# Design review of a minibinder against an HTH hxlR-type protein

The target is an HTH hxlR-type domain-containing protein from Alphaproteobacteria.

Target sequence: MVSNAIELDRTRVLLDILSDRWTVPALGALCDSGGAARFNALRRALPAVSQKSLAACLRRLEMNGLVERHVFTKGRLAVEYRVTQLGHSIEAPVLALVAWSEQFGDQVDAARSRYREDALTA

Starting binder sequence: QGLFRTPEFKEANRAFMEPMLEVRAEAEAEGEEAEEEEEESASGPLGLRYFLTFLSLLAPARAQ

A model of the two together, with the target as the first chain:
């Protein structure tokens, strides 16, 4: 009985991470930059995101272990954000969702349409 | 080579951003300070809707 509660919490973790406006776009921008980027480079890659929202997004990514914040002190002070191995692991579940939707989405749409038609004629 | 590095993903990212850029530009052009929603509005039910929107942009790119 206790194991069921623990498993439910773990399943929700991934959905909570993915159910965020900026998580996937930001990870994508970081990966497109070779897995790491400075804040201003991310702002240019994500022009619709305000500075405040991007900073908050990066903080959430760091809190969840998907991104690491690196501070460099050689020469100028600089901050870089890097995708972790855990951050890269999100690619597989995202791909699986897309693949399932492509394979079975039309069947779901057909079922929904038939249900609505039957309800309208009942 | 991962999904996040594909050209299809990069294009989905750009397409995802485009409507939001238009909304911000319209607010600025009207002289309104658009009330920025707190980051809490970026998650939960609305966050899921945004994630699903992004997925729909990926599906056409992959079906190519």
């Amino acid at each position: 009985m206790v194991s069921n509660a623990i498993e439910l919490d773990r399943t929700r973790v991934l959905l909570d991470i993915l159910s965020d406006r900026w998580t996937v776009p930001a990870l994508g921008a970081l990966c497109d930059s070779g897995g790491a980027a400075r804040f201003n480079a991310l702002r240019r890659a994500l022009p619709a995101v305000s500075q405040k929202s991007l900073a908050a997004c990066l903080r959430r990514l760091e809190m969840n272990g998907l991104v690491e914040r690196h501070v460099f002190t050689k020469g100028r002070l600089a901050v870089e954000y890097r995708v972790t191995q855990l951050g890269h692991s999100i690619e597989a579940p995202v791909l699986a969702l897309v693949a399932w939707s492509e394979q079975f989405g039309d069947q779901v749409d057909a079922a929904r349409s038939r249900y609505r038609e039957d309800a309208l004629t009942a | 080579q991962g999904l996040f590095r594909t050209p299809e993903f990069k294009e989905a990212n750009r397409a995802f951003m485009e409507p939001m850029l238009e909304v911000r530009a319209e607010a600025e052009a009207e002289g309104e300070e658009a009330e920025e929603e707190e980051e809490e509005s970026a998650s939960g039910p609305l966050g899921l809707r945004y994630f699903l929107t992004f997925l729909s942009l990926l599906a056409p790119a992959r079906a190519q």

All structures and binding effects here are model predictions, not experimental findings.

1. With E22K and S43T in place, the binder is predicted to outperform the starting design. The binder's loop residue S43 only grazes target S19 and D20, whereas threonine, with its extra methyl group, rests against target R60. Position 22 in binder helix 1 has no lasting contact either way, and binder R24 stops packing against target A48. The new loop contact may explain the gain, but it is not tested alone. Both substitutions are kept.

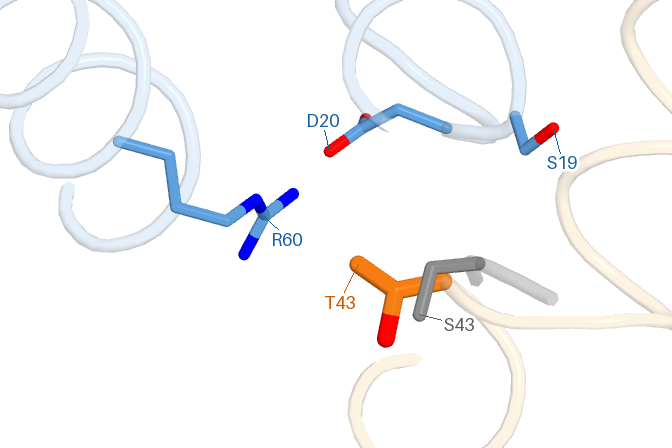
S43T with target S19, D20 and R60, showing the old side chain in gray, the new one in orange and target residues in blue. In every panel, a dashed line is a polar contact in that particular model; the text goes by what most predictions agree on, which may be fewer bonds.

2. Let's talk about G44E, Y50V and F54L. Together they severely hurt predicted binding and are dropped. In binder helix 3, Y50 lies against target R21, and F54 covers target V24 and P25, while the loop residue G44 brushes target S19. The variant cannot be placed reliably, so the cause is an inference: smaller side chains may leave that surface uncovered, or glutamate may not fit the loop.

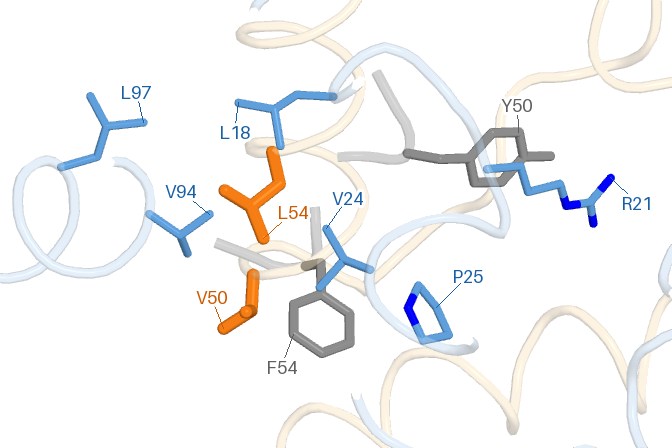
F54L and Y50V, overlaid on the earlier design's pose, with target L18, R21, V24, P25, V94 and L97.

3. For this binder, the combination of N13Q, E33D and E40R helps predicted binding. In helix 1, glutamine keeps the amide chemistry of asparagine, still touching target P25 and hydrogen bonding to its backbone. Binder positions 33 and 40 have no stable contact before or after. Binder E38 gains a hydrogen bond to the backbone of target S50, so the benefit may be indirect. All three substitutions carry forward.

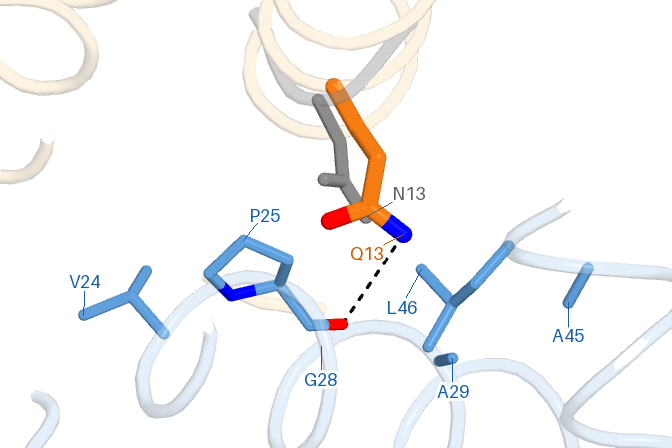
N13Q with target V24, P25, G28, A29, A45 and L46.

4. Binding-wise, the variant with E38F, L58A and R62K is predicted to be greatly impaired, and it is set aside. In the best design so far, E38 in helix 2 lies against target W22 and hydrogen bonds to target S50 and S53. In helix 3, L58 meets target V98 and R62 meets target E102. The variant has no dependable bound model, but a phenyl ring cannot supply glutamate's hydrogen bonds and alanine has little reach, so either could contribute.

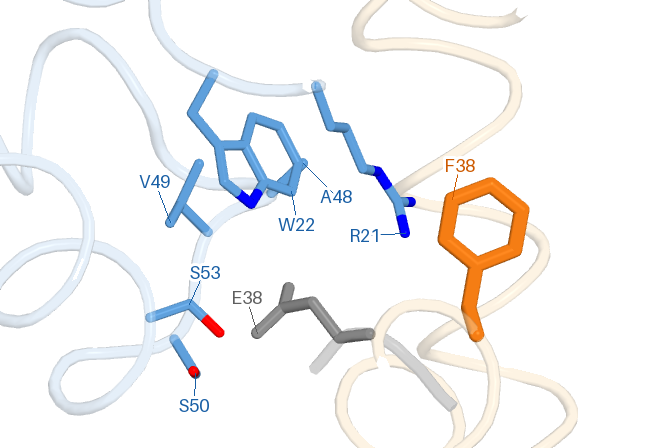
E38F, overlaid on the earlier design's pose, with target R21, W22, A48, V49, S50 and S53.

5. Predicted affinity following G47S, L48S and R62L turns out far lower, and none is kept. All lie in binder helix 3, where G47 skims target S19, D20 and R21, L48 leans on target S19, and R62 reaches target E102. The new contacts are too uncertain to read. Serine may crowd the space beside G47 or fail to replace the bulk of L48, but this step cannot separate the causes.

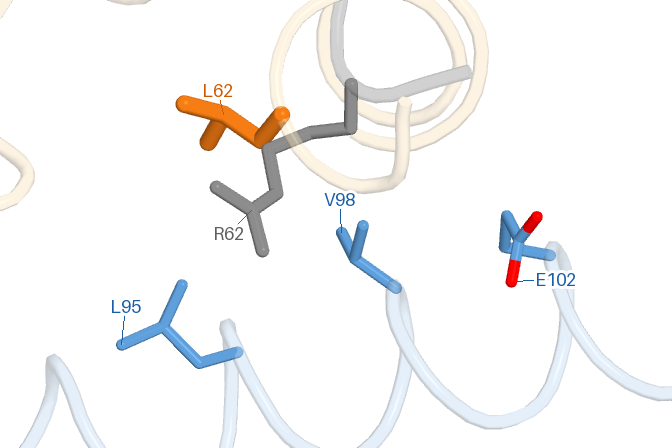
R62L with target L95, V98 and E102.

6. The variant with F4Y, F16M and E38R is compared with the best design so far. Its predicted binding is judged far worse, and it is discarded. Beforehand, the binder's loop residue F4 nestles among target L27, G28, C31 and E91, and F16 in helix 1 covers target W22 and P25. No trustworthy complex emerges afterward. An added hydroxyl, a lost ring or a reversed charge beside target S50 and S53 could each be responsible.

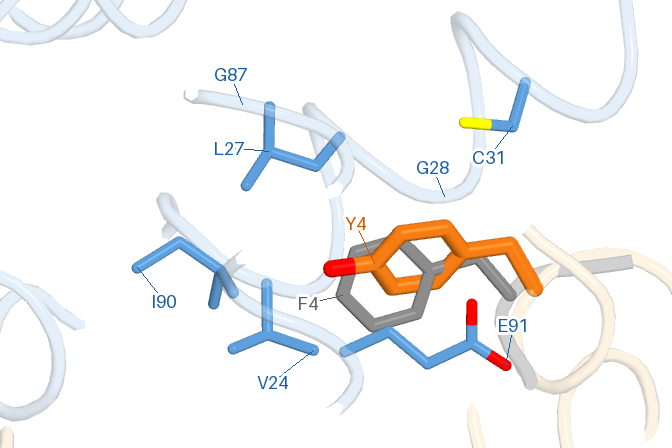
F4Y with target V24, L27, G28, C31, G87, I90 and E91.

7. With G2N and F51D in place, the binder is expected to underperform the best design so far by a wide margin, and both are dropped. The backbone of binder G2 hydrogen bonds to target E91, while F51 in helix 3 fills a hydrophobic patch of target L18, V24, V94 and L97. Burying a charged aspartate there is probably costly, although the variant's placement is unresolved and G2N may contribute.

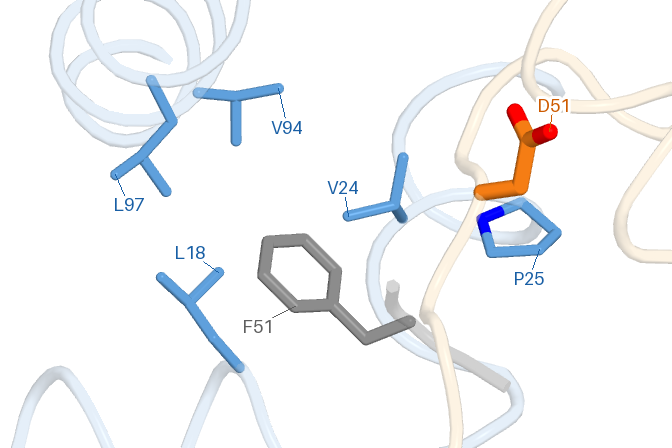
F51D, overlaid on the earlier design's pose, with target L18, V24, P25, V94 and L97.

8. Let's talk about P19E and S56D. They greatly help predicted binding, and both are kept. Neither position, in binder helices 1 and 3 respectively, holds a target contact before or after. Elsewhere, binder M17 gains packing against target P47, and binder E37 forms a salt bridge with target R21. Binder G2, M20 and L21 lose contacts with target E91, R21 and P47, respectively. Removing a proline may let helix 1 settle more regularly, but these mixed changes do not clearly explain so large a gain.

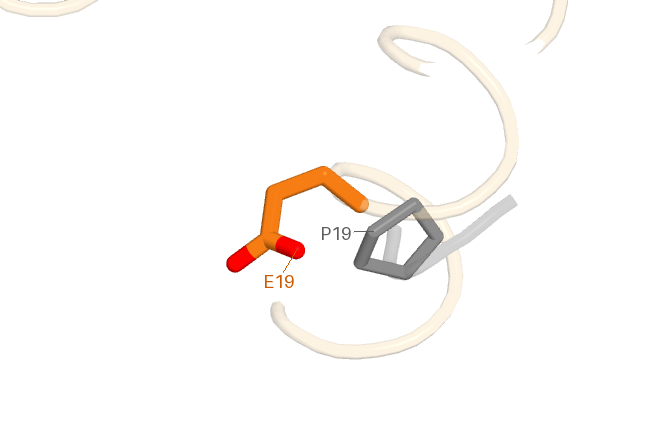
P19E, with no target residue close enough to be drawn.

9. For this binder, the combination of Q1P, T6S and E11Q is roughly binding-neutral in the prediction, and it is not adopted. Positions 1 and 6 lie in the binder's opening loop and position 11 in helix 1. Neither the old nor the new residues engage the target consistently, which fits the outcome.

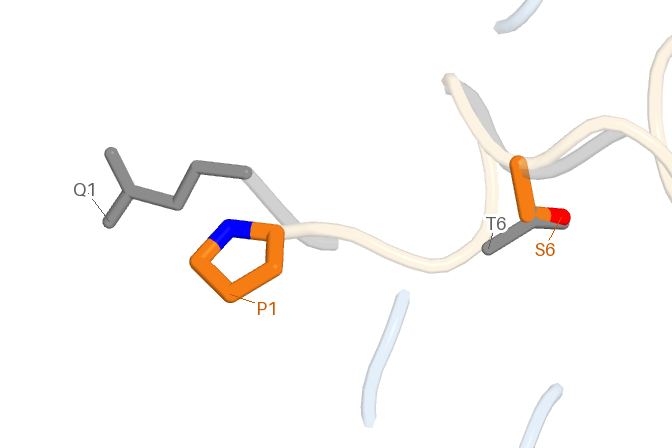
Q1P and T6S, with no target residue close enough to be drawn.

10. Binding-wise, the variant with L3F, A42D and R62M is predicted to be essentially unchanged, and it is not kept. In binder helix 2, D42 retains the backbone hydrogen bond to target R21, adding a salt bridge to it and hydrogen bonds to target W22 and S53. Binder F3 keeps target L95 but loses V94, and position 62 trades a salt bridge with target D106 for packing against target L95 and V98. Binder E38, E39 and S41 also lose contacts, which may offset the additions.

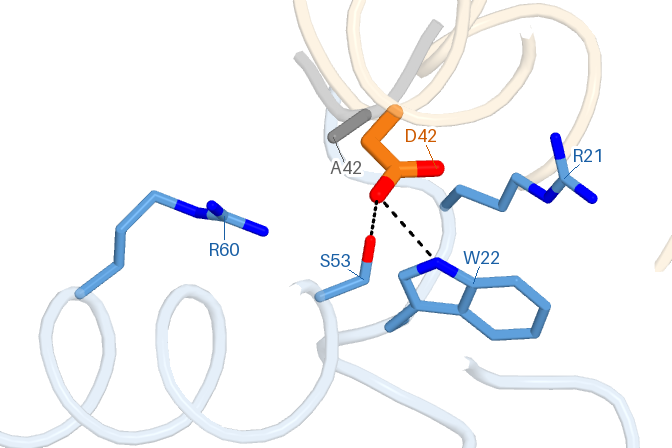
A42D with target R21, W22, S53 and R60.

11. Computed affinity following S41T and F51M turns out about the same, so the best design so far stands. Threonine preserves the hydroxyl and the hydrogen bond from binder helix 2 to target R21. Binder M51 reaches only L18 of the target's hydrophobic patch, while binder L55 picks up target V98. Set beside step 7, this suggests that position 51 needs nonpolar character more than a ring.

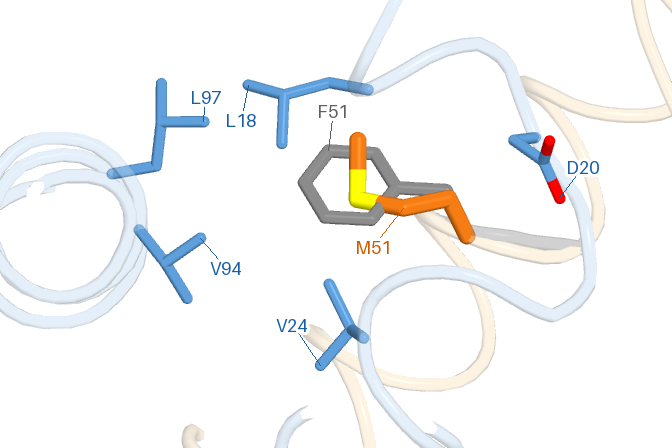
F51M with target L18, D20, V24, V94 and L97.

12. The variant with F4N and T43S is weighed against the best design so far. Its modelled binding is judged far worse, and both substitutions are dropped. No reliable bound arrangement is found. Asparagine is probably too small and polar to replace the binder's ring against target L27, G28, C31 and E91. However, T43S also removes the threonine that meets target R60, so the loss cannot be assigned to F4N alone.

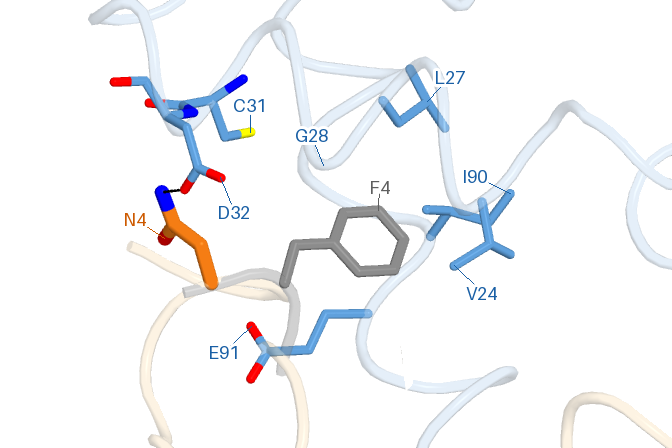
F4N with target V24, L27, G28, C31, D32, I90 and E91.

13. With S41A and R62M in place, the binder is predicted to roughly match the best design so far, and neither is retained. Alanine gives up the hydrogen bond to target R21 and merely grazes it. Methionine replaces the salt bridge to target D106 with nonpolar contact at target V98, and binder K10 gains packing against target D32. Neither lost polar interaction appears essential.

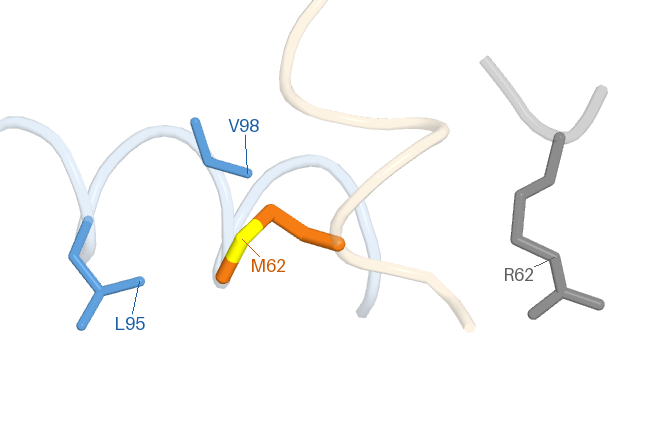
R62M with target L95 and V98, the old binder overlaid on the new pose.

14. Let's talk about Q1P, S41T and P60K. They help predicted binding and carry forward. Binder T41 maintains the hydrogen bond to target R21, and positions 1 and 60 make no lasting contact in either form. Binder R62 now packs and forms a salt bridge with target E102, which binder A59 stops touching. Q1P and S41T each appear in an earlier neutral step, so relieving helix 3 of a proline is a plausible cause, though P60K is not isolated.

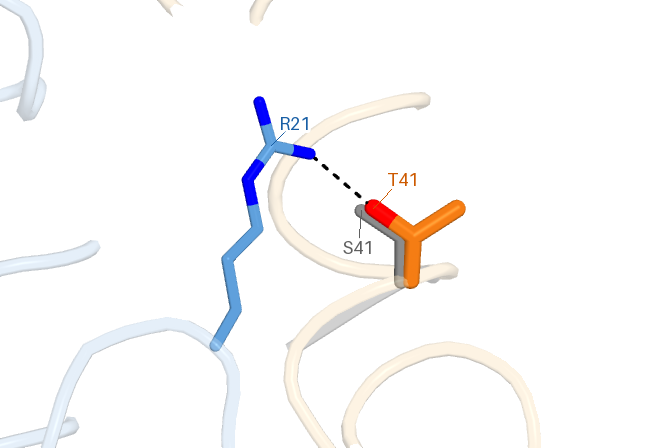
S41T with target R21.

15. For this binder, the pairing of L3Y and Y50I hinders predicted binding and is rejected. Binder Y3 keeps its backbone hydrogen bond to target E91 and its contact with L95, but loses target V94. Binder I50 still touches target R21, yet the salt bridge from binder E37 to that arginine disappears, as do helix 1 contacts with target A48 and V49. Binder F4 and K10 gain some packing. Since step 10 tolerates losing V94, a flat ring may simply support R21 better, though the tyrosine at position 3 could also matter.

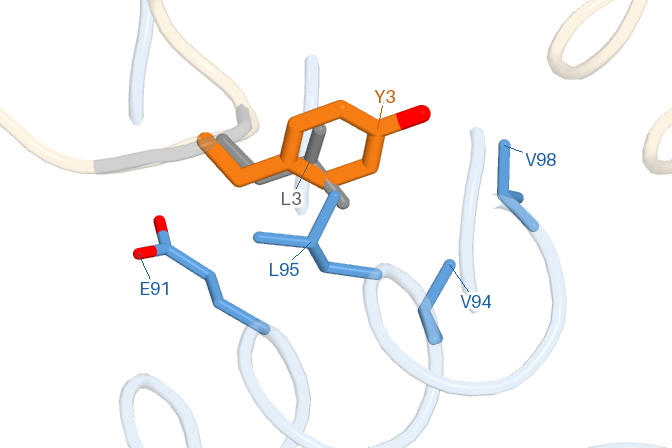
L3Y with target E91, V94, L95 and V98.

16. Binding-wise, the variant with L3F and R24S is computed to be about unchanged, and it is not adopted. Binder F3 reproduces leucine's contacts with target E91, V94 and L95. The shorter S24 in binder helix 1 loses arginine's hydrogen bond to the backbone of target A48. Added packing, from binder F4 to target I90 and V94 and from binder K10 to target D32, may compensate.

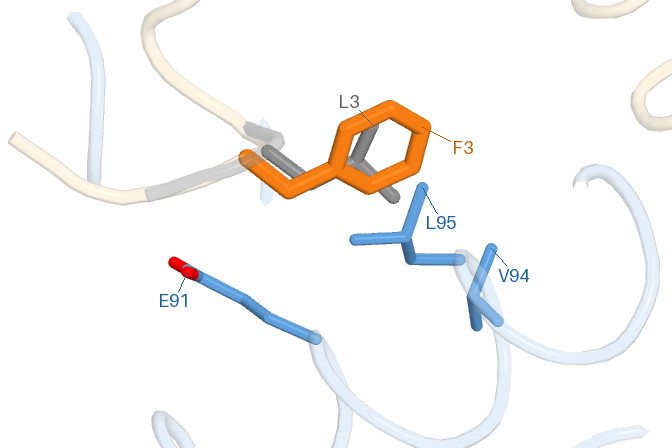
L3F with target E91, V94 and L95.

The best design overall comes from step 14 and is predicted to bind far better than the start, with a confidently modelled interface. It carries Q1P, N13Q, P19E, E22K, E33D, E40R, S41T, S43T, S56D and P60K.

Final binder sequence: PGLFRTPEFKEAQRAFMEEMLKVRAEAEAEGEDAEEEEERTATGPLGLRYFLTFLDLLAKARAQ

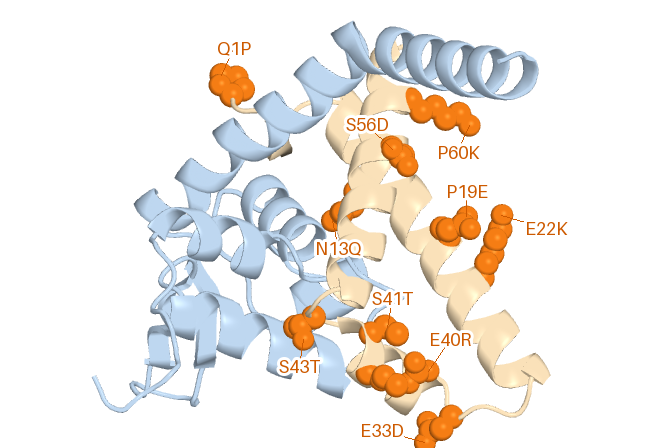
The whole final complex, with the target in pale blue, the binder in pale orange and side chains that differ from the start as orange spheres.

The predictions favor a binder that covers the target's nonpolar helical surface with large hydrophobic side chains. Binder F4 sits at target L27, G28 and C31, binder F16 and F54 around target P25, and binder F51 at target L18, V24, V94 and L97. Methionine is tolerated at position 51, as is phenylalanine in place of L3.

Around that core, they favor binder E38 hydrogen bonding to target S50 and S53, and binder E37, Y50 and the backbone of position 42 surrounding target R21. The best design also has an amide at position 13 and threonine at 43. Position 41 accepts serine, threonine or alanine, and 62 accepts arginine or methionine. Both steps that replace a helical proline improve predicted binding, so positions that do not touch the target deserve attention.

Because every step combines substitutions, advice on single positions is inferred. With that limit, the predictions favor avoiding polar groups at binder positions 4 and 51, aromatic or positive residues at 38, loss of the rings at 16, 50 and 54, and changes to G44, G47 and L48 beside target S19.